Tuning a helical minibinder against biotin carboxyl carrier protein

The most distinctive residue at this site is a lysine on an exposed loop. It is where the target, the biotin carboxyl carrier protein of bacterial acetyl-CoA carboxylase, normally carries its biotin.

Target sequence: MTFKEIQDLIKLMDKSNLSEFSFKTETYEVKIKGPRSYAPTMLTTAVPSMPVAMPTQAAVTAQTSSAQEGPRAEDAAPKAAAEKLIEIKSPMVGTFYRSSAPDKPAFVSVGDSVQKGSVVCIIEAMKLFNEIESEFAGKIVKVLVEDASPVEYDQVLFLVEP

Starting binder, 83 residues: SRAEIMRALRRLRFGILMYIREEGFPEEDEERIMGIIDEAIGAPSYSAQIRALEELLRRYGHKLSPSDRRRARETIALLRRAQ

Here is the predicted structure of the unmutated complex.
Amino acid sequence: MTFKEIQDLIKLMDKSNLSEFSFKTETYEVKIKGPRSYAPTMLTTAVPSMPVAMPTQAAVTAQTSSAQEGPRAEDAAPKAAAEKLIEIKSPMVGTFYRSSAPDKPAFVSVGDSVQKGSVVCIIEAMKLFNEIESEFAGKIVKVLVEDASPVEYDQVLFLVEP
Amino acid sequence: SRAEIMRALRRLRFGILMYIREEGFPEEDEERIMGIIDEAIGAPSYSAQIRALEELLRRYGHKLSPSDRRRARETIALLRRAQ
């Protein structure tokens, strides 16, 4: 099965409004679910910055790590800007890849500027590759997922500073 | 670690799949090659994963790109250190 045939199959699925497609062989199984057959439970299970990460508005615990090394945070007056980061989340379950091929450089790295529509990664599910575009312009501050790692729906992939 | 090994296997799978599709391998070759890789990913032990990757190289190494062969050998080495 060629890549072109896979693309044509995806287009056919989209045009036919199929709610679910499943296919199983001896070596693998493919399941494709449309938005109507899949009611997301809204499992924003853990905001990456957990409520515990902000147990108080005190500057001592302003750090996300439980680094209670010292309560010397009273000098951090202009601290709010660094915490207004935009999250790029995965729109689907699959495997995260930072590049279009293992031998090619990553689409984005920490410190890179991106624009709306810039491809930032690929999420692969059942041999179907989905290029994930940034919905925001800004600078990549952090990559939260390692290359070739599984990701879940709404899992945060990148932090962006507008 | 096991997570590192699984990422290595997934990167190997990704590279091989992209190469097969760029080169336009026959569907039956894609199924056979990807079947061995998926078997390695799903294998229950490190030794079973090593055997699957060695079979991949023995049977299909000549069809794989140099970088994919190198990646497979590196993954085998990683698995052997983890045993």
């Amino acid at each position: 099965m060629t890549f072109k045939e896979i693309q044509d199959l995806i287009k056919l699925m989209d045009k036919s409004n199929l709610s679910e497609f499943s296919f199983k062989t001896e070596t693998y199984e493919v399941k494709i679910k449309g938005p109507r057959s899949y009611a997301p439970t809204m499992l924003t299970t853990a905001v990456p910055s957990m409520p515990v990460a902000m147990p108080t508005q005190a500057a001592v615990t302003a750090q996300t790590s439980s680094a209670q090394e010292g309560p010397r945070a009273e000098d951090a007056a202009p601290k709010a800007a660094a915490e207004k980061l935009i999250e790029i989340k995965s729109p689907m379950v699959g495997t995260f890849y930072r590049s279009s091929a293992p031998d090619k450089p990553a689409f984005v790295s920490v410190g890179d500027s991106v624009q709306k529509g810039s491809v930032v990664c690929i999420i692969e599910a059942m041999k179907l590759f989905n290029e994930i575009e940034s919905e925001f312009a800004g600078k990549i501050v952090k990559v939260l997922v390692e290359d070739a790692s599984p990701v879940e729906y709404d899992q945060v992939l990148f932090l962006v500073e507008p | 670690s096991r997570a590192e090994i699984m990422r290595a296997l997934r990167r190997l799978r990704f590279g091989i799949l992209m190469y097969i599709r760029e080169e336009g391998f026959p569907e039956e070759d894609e199924e056979r090659i990807m079947g061995i890789i998926d078997e390695a990913i799903g294998a229950p032990s490190y030794s079973a994963q090593i055997r699957a990757l060695e079979e991949l190289l023995r049977r299909y190494g000549h069809k794989l790109s140099p970088s994919d062969r190198r990646r497979a050998r590196e993954t085998i080495a990683l698995l052997r250190r983890a045993q």

The structures here were modeled, so read every effect on binding as a prediction rather than a measurement. Each step applied one or more swaps to the baseline, meaning the best binder up to that point. Swaps were always in the binder, and residues numbered above 83 always belong to the target.

Step 1 combined F14R, E30T and S67E. Phe14, on helix 1, lay against the target's Tyr97, Ser100, Ala101, Pro102 and Phe129, while Glu30 grazed Lys127 and Ser67 hydrogen-bonded to Asp103. These swaps greatly weakened predicted binding and were dropped. No reliable complex emerged, possibly because a charge had landed on a largely nonpolar patch.

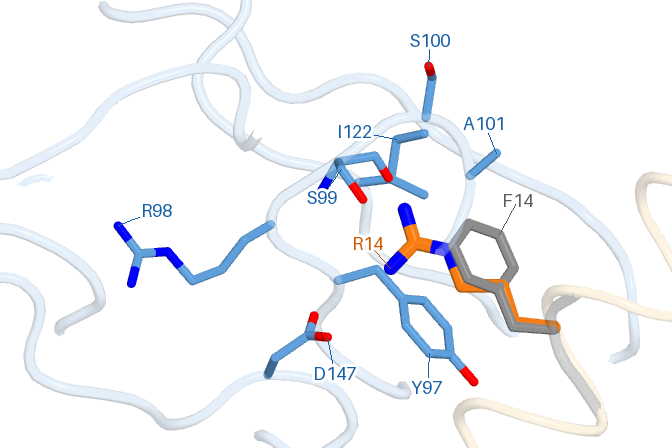
F14R overlaid on the earlier pose near target Tyr97 and Ala101, with the old side chain gray, the new one orange and target residues blue. Each close-up shows one of several predicted models, with close polar atoms joined by dashes; the text follows the consensus of the predictions, so the two can differ.

Step 2 tried M18Q, on helix 1, where methionine touched the target's Phe129. According to the model, it likely had little effect on binding, so Met18 stayed. Glutamine kept that contact and hydrogen-bonded to the Ser100 backbone, which perhaps only repaid the cost of taking the amide out of water.

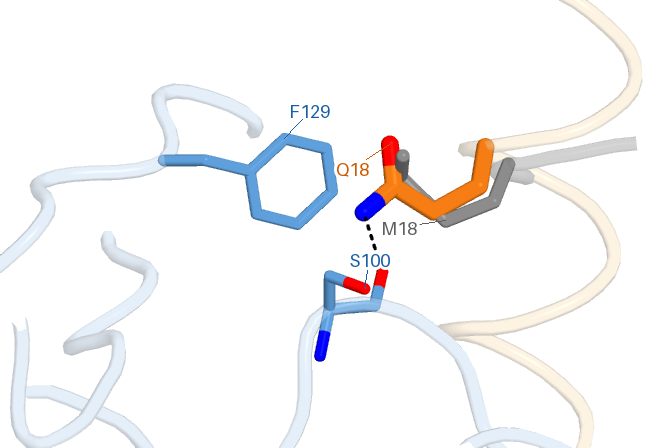
M18Q beside target Ser100 and Phe129.

Step 3 made F14M, M18L and L53V. Phe14 covered the target's Tyr97 patch, Met18 met Phe129, and Leu53 on helix 3 had no lasting contact. The set was predicted to be beneficial and became the baseline. Met14 kept the ring's partners and Leu18 added Ala101, although binder Arg11 lost touch with Ala148. The new pair may have fitted the patch better, but no single swap can take the credit.

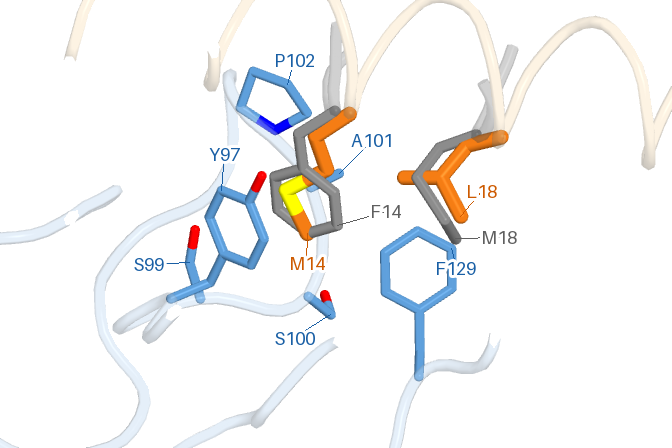
F14M and M18L with target Tyr97, Ala101, Pro102 and Phe129.

Step 4 was E31D, at a helix 2 glutamate with no steady target partner. My reading of the prediction was that it strengthened binding, and it was carried forward. Asp31 formed a salt bridge with the target's Lys127. Since the charge was unchanged, the shorter side chain probably held its carboxylate in a better place.

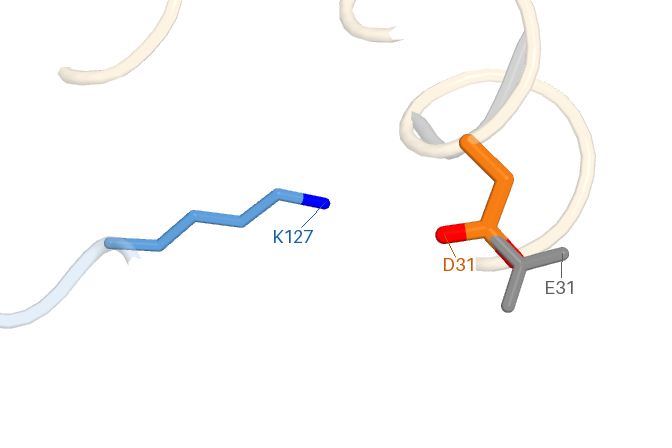
E31D near target Lys127, with the old binder overlaid on the new pose.

Step 5 brought I5V, M6A and L18M to helix 1. Only Leu18 had consistently touched the target, at Ala101 and Phe129. The computed verdict was a worse binder, and the baseline stood. Met18 kept both partners and added Ser100, so the contacts did not explain the loss, though methionine's extra flexibility may have cost something.

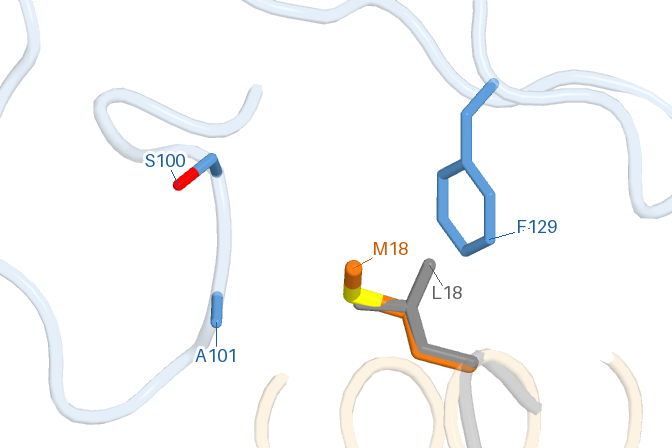
L18M near target Ser100, Ala101 and Phe129, with the old binder overlaid.

Step 6 joined R13Y, D31E and M34Q. Arg13 had a salt bridge to the target's Glu124, Asp31 had one to Lys127, and Met34 leaned on that same lysine. The swaps sharply weakened modeled binding and were discarded. Tyr13 and Gln34 still touched their partners, but both bridges vanished, as did one from binder Glu30 to Lys127. Lost charge pairing seemed the likeliest cause.

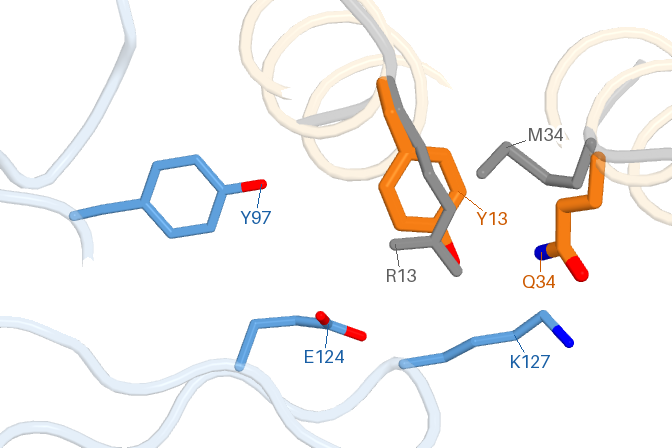
R13Y and M34Q near target Glu124 and Lys127, with the old binder overlaid.

Step 7 tested M14R, L18M and L79I. Met14 and Leu18 shared the target's Ala101 and Phe129, while Leu79 on helix 4 had no regular partner. Going by the model, binding likely fell a long way, so nothing was kept. Arg14 hydrogen-bonded to the Ser99 and Ser100 backbones but left Pro102, and binder Asp31 lost its bridge. The new bonds probably could not pay for burying a charge.

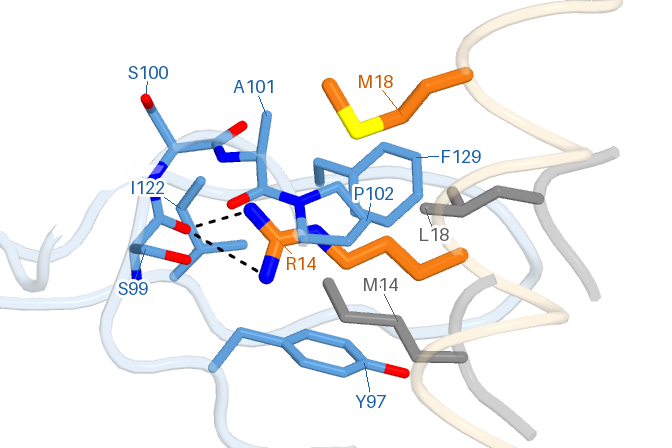
M14R and L18M with target Tyr97, Ser99, Ser100 and Phe129.

Step 8 made R7L, R10K and F25Y. On helix 1, Arg7 rested on the target's Glu146 and Ala148, and Arg10 made backbone hydrogen bonds with Tyr97 and Ala148 while touching Pro150. Phe25, in a loop, had no stable contact. For predicted binding, the trio was severely detrimental and was set aside. The binder could not be placed with confidence. Lysine keeps arginine's charge but lacks its broad array of hydrogen-bond donors, which may have mattered at position 10.

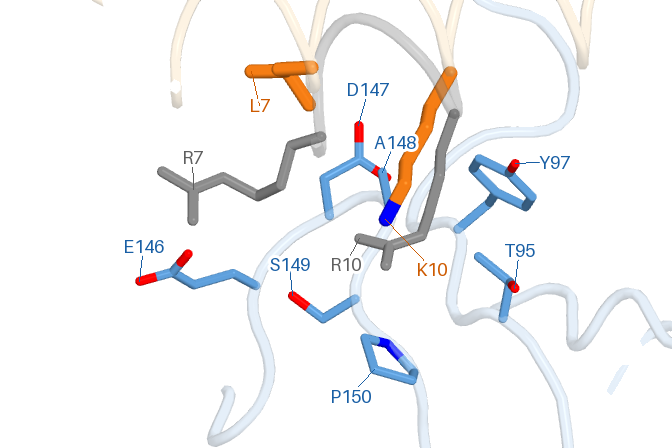
R10K and R7L with target Tyr97, Glu146, Ala148 and Pro150.

Step 9 changed the far end of helix 1 with L17M, L18S and R21Y. Both leucines touched the target's Phe129, Leu17 also met Lys127, and Arg21 hydrogen-bonded to that lysine's backbone. I took the prediction to mean much weaker binding, and the baseline held. There was no trustworthy pose to inspect, but serine offers little nonpolar surface and tyrosine may not have reproduced the backbone bond.

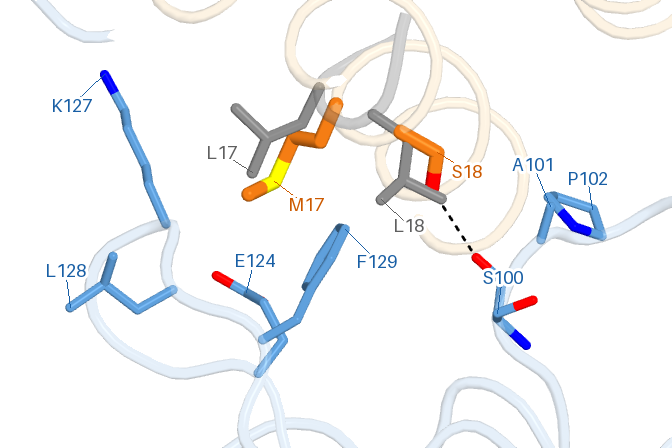
L17M and L18S with target Ala101, Lys127 and Phe129.

Step 10 was P44Y, at a loop proline with no persistent target contact. The model's call was a poorer binder, so proline remained. Tyr44 found no partner either. Proline restricts the backbone, so it may have helped organize the turn between helices 2 and 3.

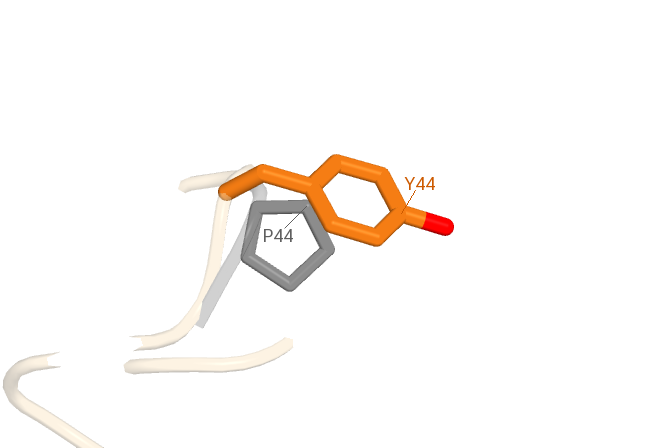
P44Y with the old binder overlaid and no target residue close enough to draw.

Step 11 combined R7Y, M34F and R71N. Arg7 lay on the target's Glu146 and Ala148, Met34 on Lys127, and Arg71 of helix 4 touched Pro102 while pairing with Asp103. These swaps cut expected binding drastically and were not retained. No dependable arrangement was found, perhaps because two rigid rings replaced flexible chains while a charge pair was removed.

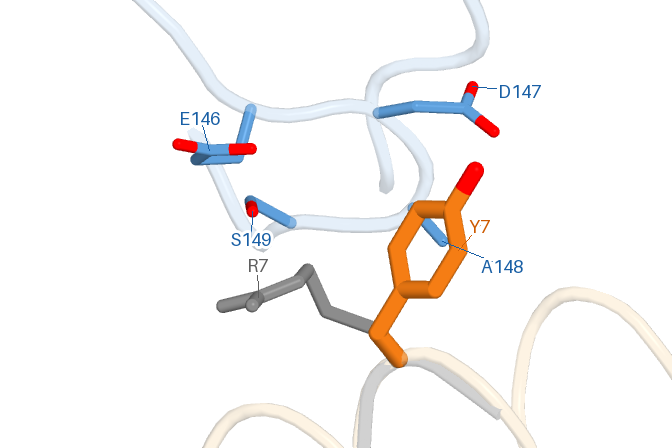
R7Y overlaid on the earlier pose near target Glu146 and Ala148.

Step 12 tried E4A and M6A on helix 1 with L79I on helix 4, none at a position in steady contact with the target. By the model's account they likely enhanced binding, and all three entered the baseline. The new residues made no lasting contacts to explain it. Alanine favors helices, so an indirect effect on helix 1 was plausible.

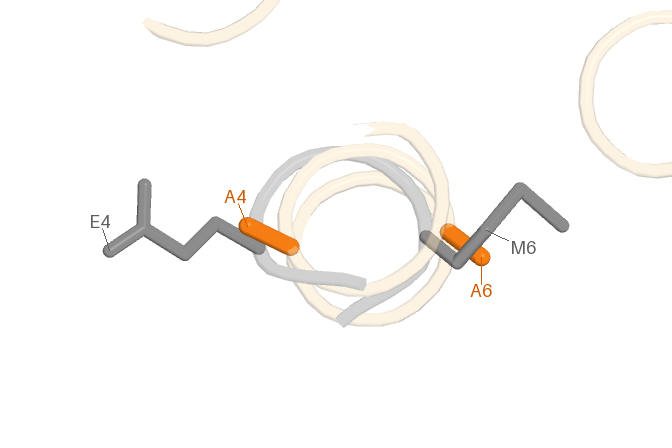
E4A and M6A with the old binder overlaid and no target residue close enough to draw.

Step 13 made M14F, G35D and A52L. Met14 occupied the target's Tyr97 patch, whereas Gly35 and Ala52, on helices 2 and 3, had no regular partners. The set was roughly neutral for predicted binding and was not adopted. Phe14 kept methionine's contacts and added Ser99, suggesting that either hydrophobic side chain could serve.

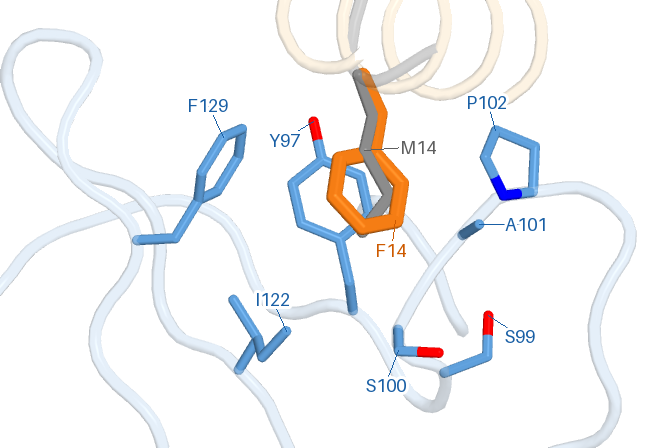
M14F near target Tyr97, Ser99 and Phe129, with the old binder overlaid.

Step 14 brought R10H, R13H and E22I to helix 1. Arg10 bonded to the target's Tyr97 and Ala148, Arg13 paired with Glu124, and Glu22 touched the target's Lys15. My guess from the model was far weaker binding, and the swaps were dropped. The complex was too uncertain to read. Histidine is shorter than arginine and mostly uncharged, so it probably filled neither role.

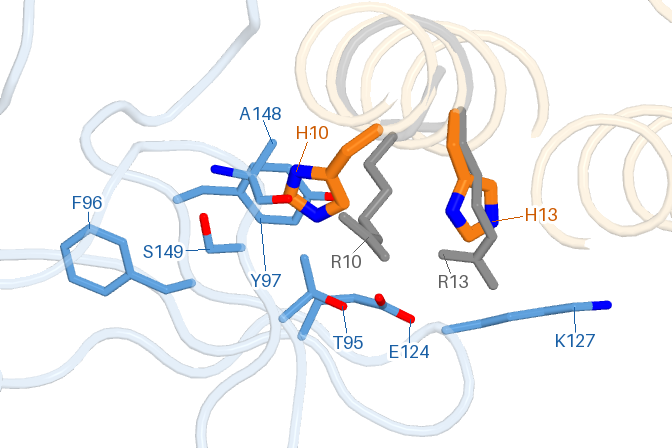
R10H and R13H overlaid on the earlier pose near target Tyr97, Glu124 and Ala148.

Step 15 tested R11Q, R13L and R70E, at arginines that formed salt bridges with the target's Asp147, Glu124 and Asp103, respectively. The prediction was a much worse binder, leaving the baseline unchanged. No convincing pose appeared. Presumably the lost positive charges hurt, and Glu70 may also have repelled Asp103.

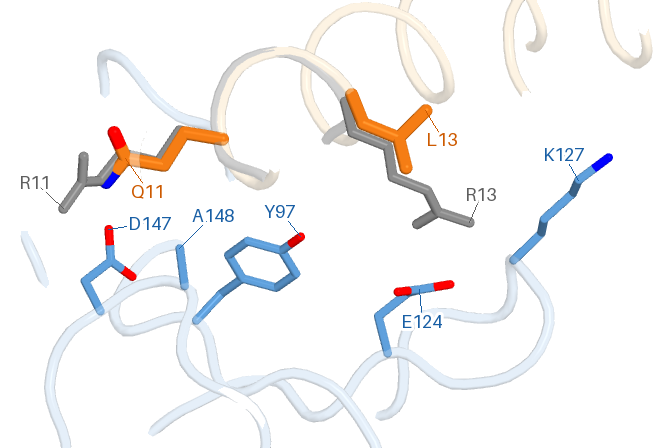
R11Q and R13L overlaid on the earlier pose near target Glu124 and Asp147.

Step 16 made R7S, R10V and M34Q. Both arginines lay against the target's Ala148, and Met34 against Lys127. The swaps weakened computed binding by a wide margin and were rejected. The model settled on no clear complex. Serine and valine were probably too short to replace the arginines, and both are poorer helix formers.

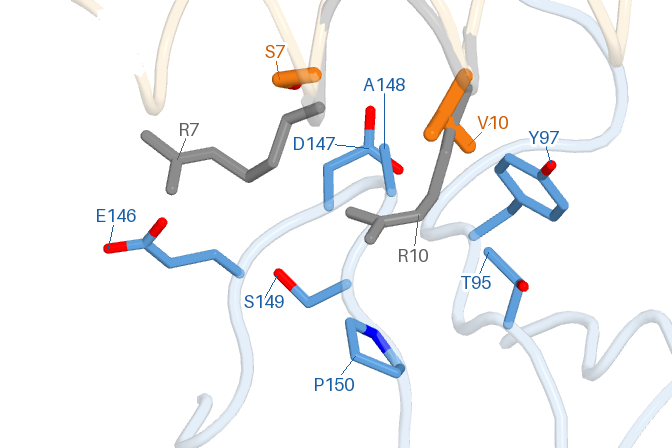
R10V and R7S with target Tyr97, Glu146 and Ala148.

Step 17 combined R7K, L18K and R71H. Arg7 touched the target's Glu146 and Ala148, Leu18 touched Ala101 and Phe129, and Arg71 engaged Pro102 and Asp103. From what the model said, binding likely diminished greatly, so the baseline stayed. The binder shifted, with Lys7 on Asp147, Lys18 on Ser100 and Phe129, and His71 keeping its neighbors without the salt bridge. Binder Arg11 gained contact with Pro102 as Met14 lost it, and Arg70 lost its bridge to Asp103. A charge beside Phe129 and the broken bridges may both have contributed.

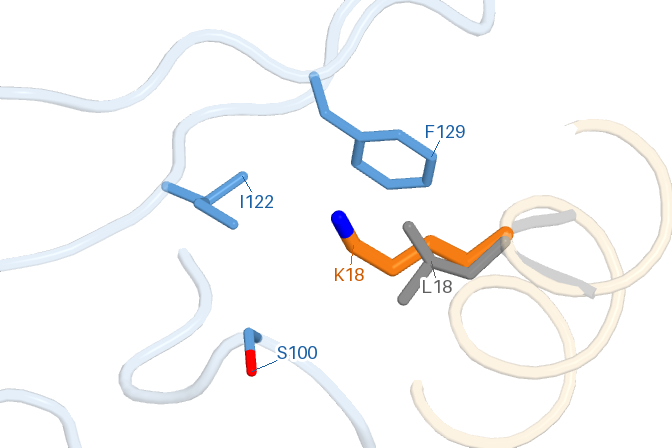
L18K near target Ser100, Ile122 and Phe129, with the old binder overlaid.

The best design overall came from step 12 and carried E4A, M6A, F14M, M18L, E31D, L53V and L79I. It was predicted to bind far better than the start, with a confidently modeled interface.

Final sequence: SRAAIARALRRLRMGILLYIREEGFPEEDEDRIMGIIDEAIGAPSYSAQIRAVEELLRRYGHKLSPSDRRRARETIALIRRAQ

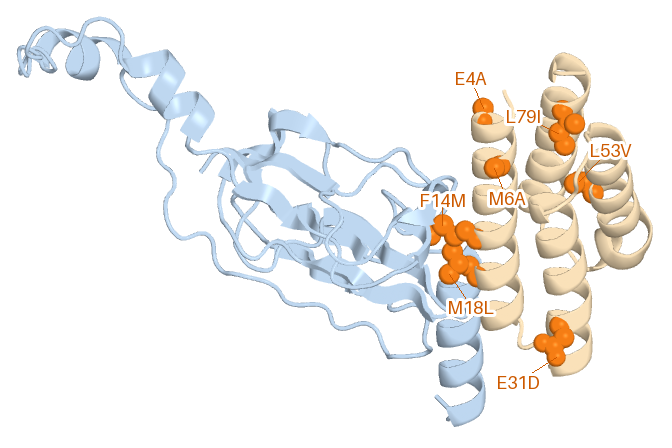
The final complex, with the target pale blue, the binder pale orange and side chains that differ from the start as orange spheres.

For this target, the predictions favor a hydrophobic center on helix 1. That means methionine or phenylalanine at binder position 14 against the target's Tyr97, Ser100 to Pro102 and Phe129, with Leu17 and Leu18 also covering Phe129. Around the target's Lys127, they favor Glu30 and Asp31 for the charge, Met34 for packing and Arg21 for the backbone. Aspartate over glutamate at 31 was the only gain traced to a single swap.

They also favor a rim of binder arginines: Arg7 and Arg10 by the target's Ala148, Arg11 at Asp147, Arg13 at Glu124, and Arg70 and Arg71 at Asp103. Every step that replaced one was predicted to be far worse, though always alongside other swaps. On that evidence, avoid trading those arginines away, putting a positive charge at binder position 14 or 18, or disturbing the binder's Pro44.